Engineer: The target is a bacterial RNA-binding protein: MNECDMRVGSIVLSTQGRDKGNYFLVVAVEKGFVYLADGGMRKLSQPKKKNVRHVSDSGKVVDAIAVKLLAKQKVFDSEVKSALRQFQQESGE

The starting minibinder is: QEEEEEEEEEVTEKIRALNRNGRRHMRQYDRILRRLRREIREAEGDEERRRRLRRKLEMRENNREQFKEALRRVRRELREEQQQQ

A model of the two together, with the target as the first chain:
Amino acid sequence: MNECDMRVGSIVLSTQGRDKGNYFLVVAVEKGFVYLADGGMRKLSQPKKKNVRHVSDSGKVVDAIAVKLLAKQKVFDSEVKSALRQFQQESGE
Amino acid sequence: QEEEEEEEEEVTEKIRALNRNGRRHMRQYDRILRRLRREIREAEGDEERRRRLRRKLEMRENNREQFKEALRRVRRELREEQQQQ
């Protein structure tokens, strides 16, 4: 069993709930929880808080977005959406 | 004038946050890499697991280097923004 080291910028898969099967970007981390956005229905302004047990770490990190979030620079929802789309295209092939 | 002072304080706070959070993020990478290297050593005799762990290690090493480069770029941009005000 692999340990998950999710952090700001990680791409994760939801494994529970209404959004099961969807990919998200981690925008913040708390003890036992992650805050998720996808730039579409889950915008950066209203991320979803989820228990870490209900997500699976893909191993991919979008470092350019992570650095911006850590610097409190503006990140557009379109940037998140594009990064997730690109990841899914690479994974499907 | 008052708005310019507020903007300078915002950029200064962004630089401080970036430095603080950047160091924390780098420590997280270092911890992950140390653990993966240990797991590879402990998986002696399981060649399939060692290969998977080595691929994961390489990915995390690349992510760490890319994060450092992005960190340097954003820090430079913030300092330039700070100096032009």
């Amino acid at each position: 069993m692999n340990e998950c080291d999710m952090r700001v910028g990680s791409i994760v898969l939801s494994t529970q709930g209404r959004d099961k099967g969807n990919y998200f970007l981690v925008v913040a981390v708390e003890k036992g929880f992650v805050y998720l956005a996808d730039g579409g229905m889950r915008k950066l302004s209203q991320p979803k808080k989820k228990n870490v047990r209900h997500v699976s770490d893909s191993g991919k990190v979008v470092d350019a977005i992570a650095v911006k979030l850590l610097a409190k620079q503006k990140v557009f929802d379109s940037e998140v959406k594009s990064a997730l789309r690109q990841f899914q295209q690479e994974s499907g092939e | 004038q008052e708005e310019e002072e507020e903007e300078e304080e915002e950029v200064t706070e962004k630089i401080r946050a970036l430095n603080r959070n950047g160091r924390r993020h780098m420590r997280q990478y270092d911890r992950i890499l140390r653990r993966l290297r240990r797991e590879i050593r402990e998986a002696e005799g399981d060649e399939e697991r060692r290969r998977r762990l080595r691929r994961k290690l390489e990915m995390r090493e690349n992510n760490r280097e890319q994060f450092k480069e992005a960190l340097r770029r954003v820090r430079r941009e913030l300092r330039e923004e700070q100096q032009q005000q």

Analyst: All structures and effects here are computed, not measured, with each outcome drawn from comparing predicted interfaces.

Engineer: Take Arg60Ile in the binder's second helix. True or false: it weakens predicted binding.

Analyst: The starting design has no reliable pose, so Arg60 has no assignable partner. False: predicted binding barely shifts. Trading a positive charge for a branched hydrocarbon leaves the pose unresolved, and the starting design remains the current lead.

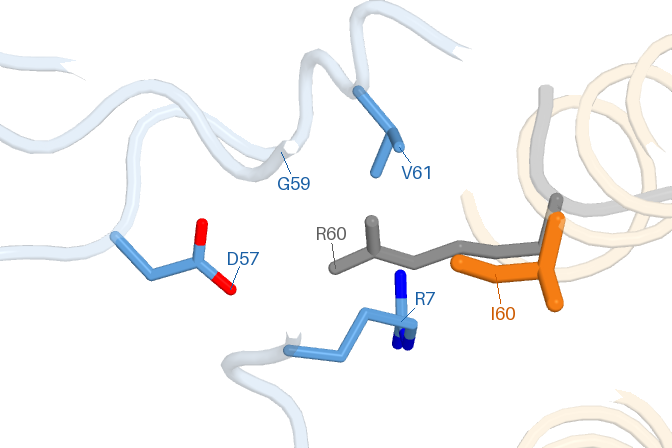
Binder mutation Arg60Ile near target Arg7, Asp57, Gly59 and Val61, with the old side chain gray, the new one orange and target residues blue. Dashes in these pictures mark polar contacts in a single prediction; the discussion ignores those that don't recur across predictions.

Engineer: What does Phe67Ser, in the same helix and also without a known partner, do to the complex?

Analyst: It weakens the modelled complex, and the pose stays uncertain. Losing a large nonpolar ring may remove useful packing surface.

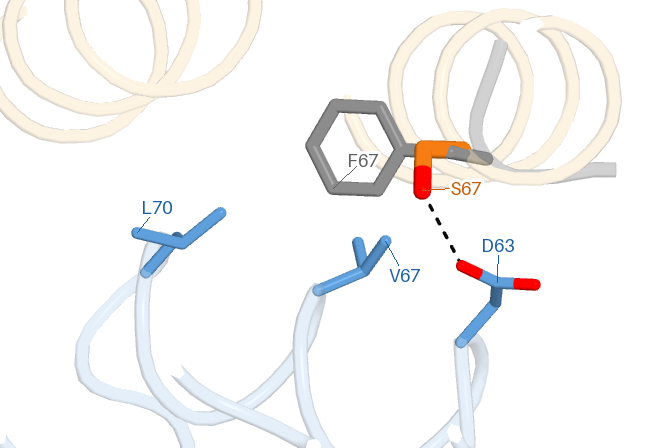
Phe67Ser with target Asp63, Val67 and Leu70.

Engineer: Suppose I introduce Leu18Met in the first helix, where the leucine has no defined contact. What happens?

Analyst: Predicted binding stays put, so the mutation is not kept. Met18 only grazes target Gly21, and similar size and greasiness may explain the indifference.

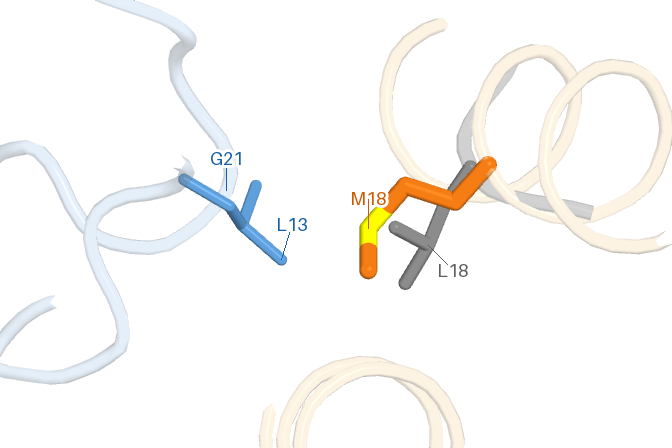
Leu18Met with target Leu13 and Gly21, the old binder superimposed on the new pose.

Engineer: Judge Asn21Ala with Ala70Leu, one in each helix and neither with established contacts. Does binding drop?

Analyst: Yes, in the prediction it drops. One mutation removes a polar amide and the other adds bulk, but without a dependable pose neither can be singled out.

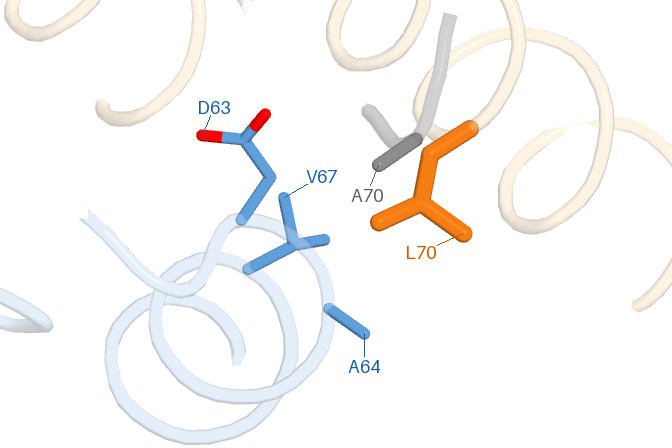
Ala70Leu with target Asp63, Ala64 and Val67.

Engineer: Asn21Phe and Arg60Lys alter those same unplaced residues, Asn21 and Arg60. True or false: predicted binding weakens.

Analyst: True, and docking remains unclear. Both designs that replace Asn21 lose ground, which hints that its amide matters, though each carries another mutation.

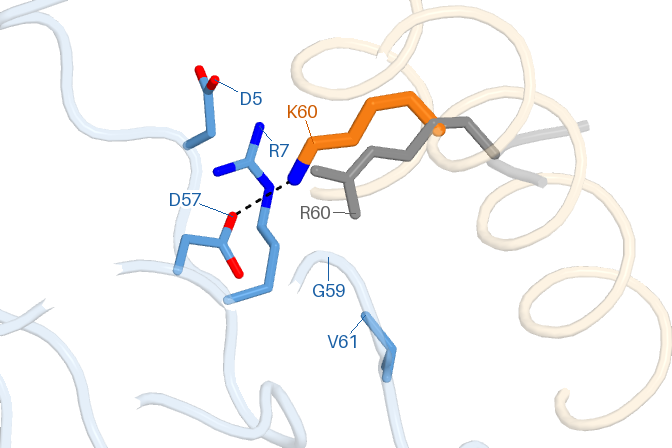
Arg60Lys with target Asp5, Arg7, Asp57, Gly59 and Val61.

Engineer: What do Ile32Arg in the first helix and Lys56Gln in the second do? Neither original residue has a clear partner.

Analyst: They weaken the predicted complex. A nonpolar side chain becomes charged and a charged one neutral, but no trustworthy contacts emerge to explain the loss.

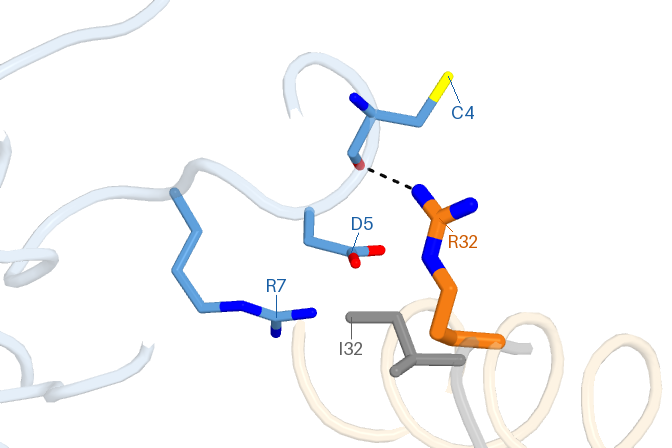
Ile32Arg with target Cys4, Asp5 and Arg7.

Engineer: Suppose I combine Leu18Phe and Phe67Met, again with no settled contacts beforehand. What happens?

Analyst: Expected binding decreases, and the binder is still not reliably placed. Both positions stay hydrophobic, so shape may matter at one or both.

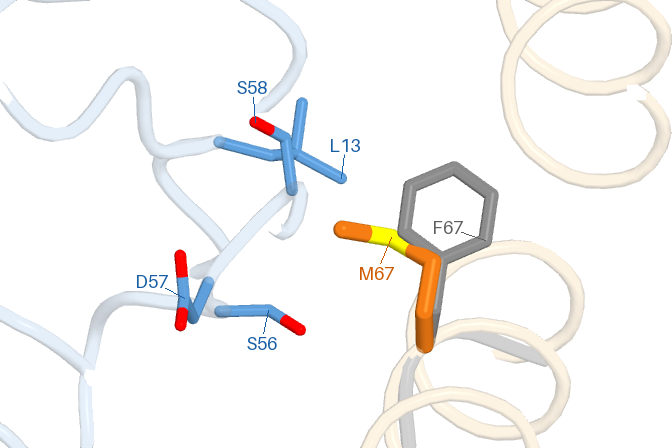
Phe67Met with target Leu13, Ser56, Asp57 and Ser58, the old binder superimposed on the new pose.

Engineer: Judge Arg60Leu with Leu78His, both second-helix sites without assigned partners. Does binding drop?

Analyst: Yes, modelled binding drops, with no clear pose. Isoleucine was tolerated at position 60, so suspicion falls on the more polar His78, but this design cannot separate them.

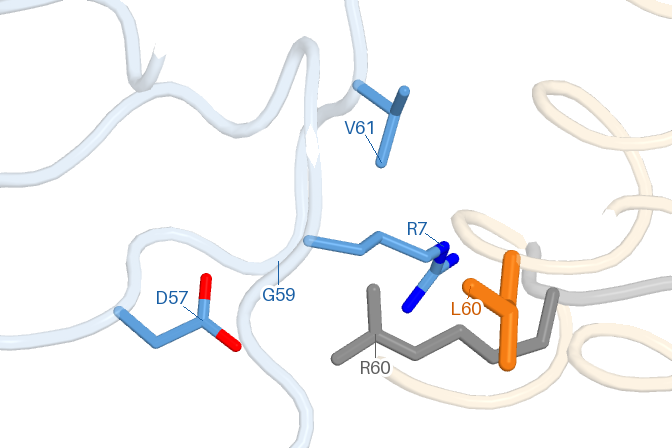
Arg60Leu with target Arg7, Asp57, Gly59 and Val61.

Engineer: Take Lys56Gln with Arg60Pro, a helical turn apart and likewise unplaced. True or false: predicted binding weakens.

Analyst: True. The pose is still undetermined. Proline could disrupt the helix, although Lys56Gln also appears in an earlier weaker design.

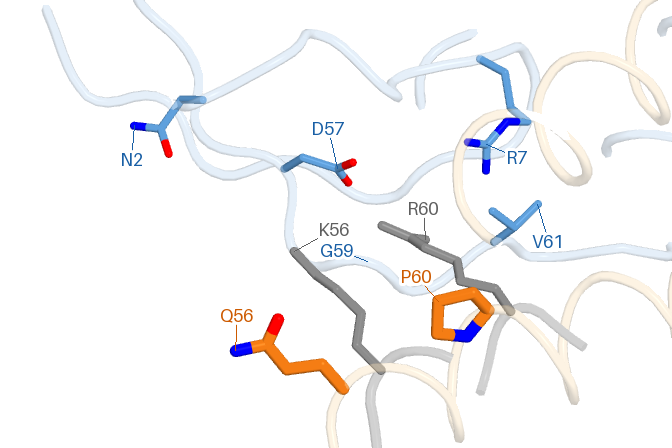
Arg60Pro and Lys56Gln with target Asn2, Arg7, Asp57, Gly59 and Val61.

Engineer: Phe67 still has no defined partner. What does Phe67Val do?

Analyst: It weakens the computed complex and yields no firm pose. Valine and serine both fall short on their own, suggesting that this position needs a large nonpolar side chain.

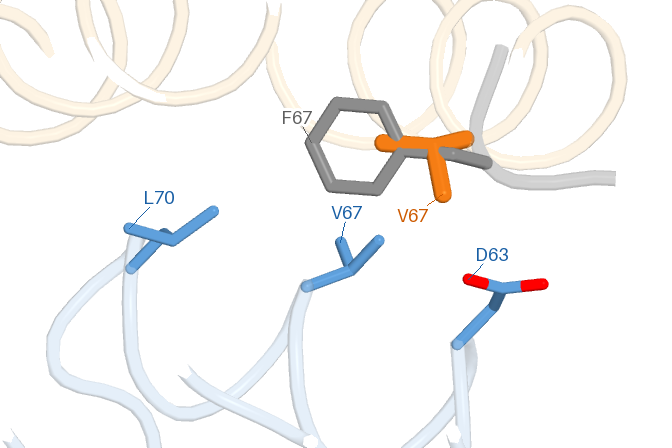
Phe67Val with target Asp63, Val67 and Leu70.

Engineer: Suppose I introduce Tyr29His in the first helix and Asn63Phe in the second, neither site having known contacts. What happens?

Analyst: Predicted binding decreases. One ring shrinks and another replaces an amide, but the uncertain pose offers no explanation. The starting design is still the current lead.

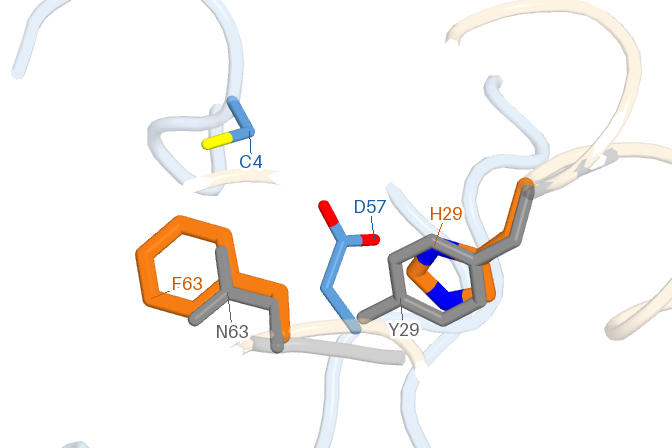
Asn63Phe and Tyr29His with target Cys4 and Asp57, the old binder superimposed on the new pose.

Engineer: Judge His25Tyr in the first helix with Gln66Ser in the second. Neither old residue has an assignable contact. Does binding drop?

Analyst: No, predicted binding climbs, and a credible pose appears. Tyr25 packs against target Arg7, Val8 and Leu70, with backbone-mediated hydrogen bonds to Arg7 and Val8. Ser66 hydrogen-bonds to target Asp63.

Tyrosine's broad ring and hydroxyl plausibly suit a patch mixing nonpolar surface with exposed backbone, while short serine may fit close to the target's helix. Either could drive the gain, and both enter the current lead.

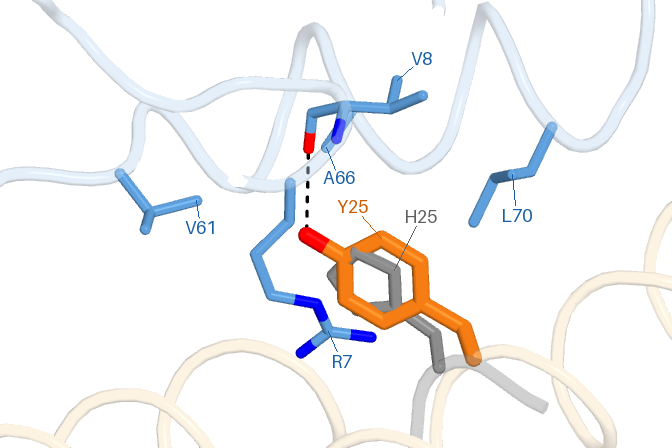
His25Tyr with target Arg7, Val8, Val61, Ala66 and Leu70.

Engineer: Consider Leu18Val with Leu71Ile. Binder Leu18 now rests against target Ala71, and binder Leu71 brushes target Val67. True or false: predicted binding weakens.

Analyst: True, by a large margin, and the reliable pose is lost. Both replacements branch close to the backbone, which helices favor less, and valine has a shorter reach. Either effect might spoil the fit against the target's helix, so both leucines stay.

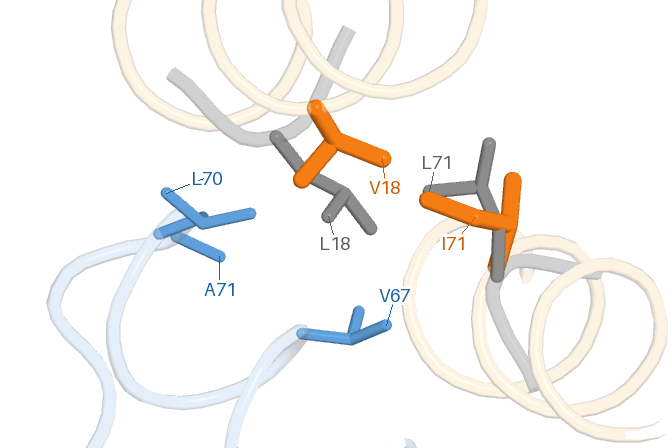
Leu18Val and Leu71Ile with target Val67, Leu70 and Ala71.

Engineer: What do Glu2Gln and Asn63Gln do? Glu2, early in the first helix, has no lasting target contact, while Asn63 hydrogen-bonds to the backbone of target Gly59.

Analyst: They greatly strengthen the modelled complex, and both join the current lead. Gln2 still makes no persistent contact, and Gln63 keeps the bond to Gly59, so the contacts don't explain the gain. The longer amide might reach that loop more comfortably, or removing a charge from the binder's acidic stretch might help.

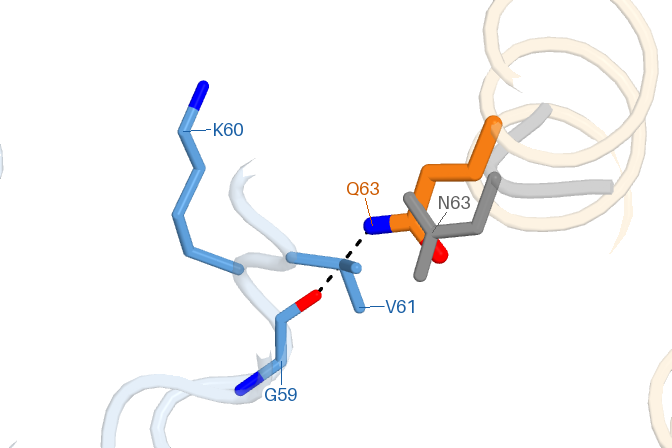
Asn63Gln with target Gly59, Lys60 and Val61.

Engineer: Suppose I introduce Val74Leu in the second helix, where the valine packs against target Val67. What happens?

Analyst: Predicted binding increases sharply, making this the current lead. Leu74 keeps Val67 and also reaches target Lys68. Elsewhere, binder Ala17 gains packing against target Ala71, Leu18 against Val67, and Ala70 against Asp63. The longer, helix-friendly leucine probably seats both binder helices more snugly on the target's helix, and here the credit belongs to a single mutation.

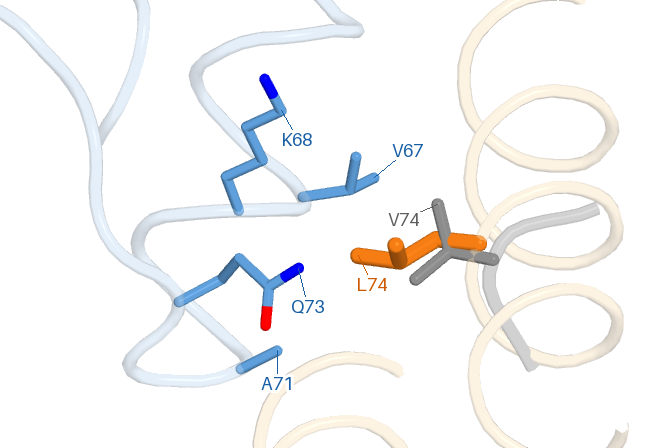
Val74Leu with target Val67, Lys68, Ala71 and Gln73.

Engineer: Judge Gln1Ser with Lys14Asn. Gln1, at the binder's tip, holds no steady contact. Lys14, in the first helix, hydrogen-bonds to and lies against target Gln73. Does binding drop?

Analyst: Yes, expected binding drops steeply, so neither is kept. Ser1 stays unengaged, and Asn14 only skims Gln73. Binder Leu18 loses target Val67, while binder Leu71 gains packing there. Asparagine is probably too short to replace lysine, though the pairing leaves that unproven.

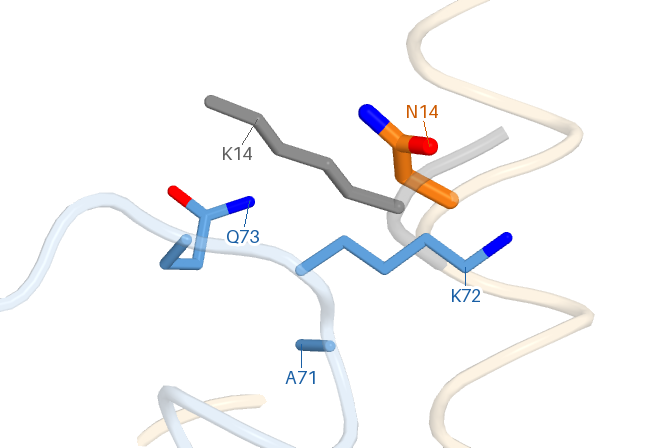
Lys14Asn with target Ala71, Lys72 and Gln73.

Engineer: Which design is best overall?

Analyst: The one carrying Glu2Gln, His25Tyr, Asn63Gln, Gln66Ser and Val74Leu. It has a confident modelled interface and is predicted to bind far better than the start: QQEEEEEEEEVTEKIRALNRNGRRYMRQYDRILRRLRREIREAEGDEERRRRLRRKLEMRENQRESFKEALRRLRRELREEQQQQ

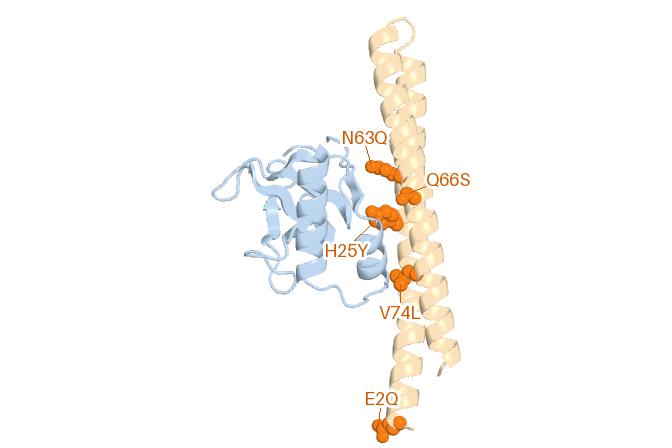
The whole final complex, with the target pale blue, the binder pale orange and side chains that differ from the start as orange spheres.

Engineer: What does this target want from a binder?

Analyst: The predictions favor nonpolar cover for the target's helix around Val67, Leu70 and Ala71. The binder supplies leucines at 18 and 74, a large ring at 67, and small alanines at 17 and 70. Leucine at 74 has the clearest individual support. Beside these, Tyr25 links target Leu70 to the loop holding Arg7 and Val8, while Tyr29 and Ile32 pack against target Arg7 and Asp5, respectively.

Around that core, the predictions favor polar side chains of suitable reach. Binder Lys14 hydrogen-bonds to target Gln73, Gln28 to Arg7, and Ser66 to Asp63. Binder Asn21 and Gln63 bond to the backbone of target Leu70 and Gly59. Binder Arg35 and Arg60 form salt bridges with target Asp5 and Asp57, though the value of those bridges is not established.

The predictions argue against shrinking Phe67 or keeping valine at 74. On evidence from paired mutations only, they also disfavor shortening Lys14, replacing Asn21, putting proline at 60, and placing side chains that branch near the backbone at 18 and 71.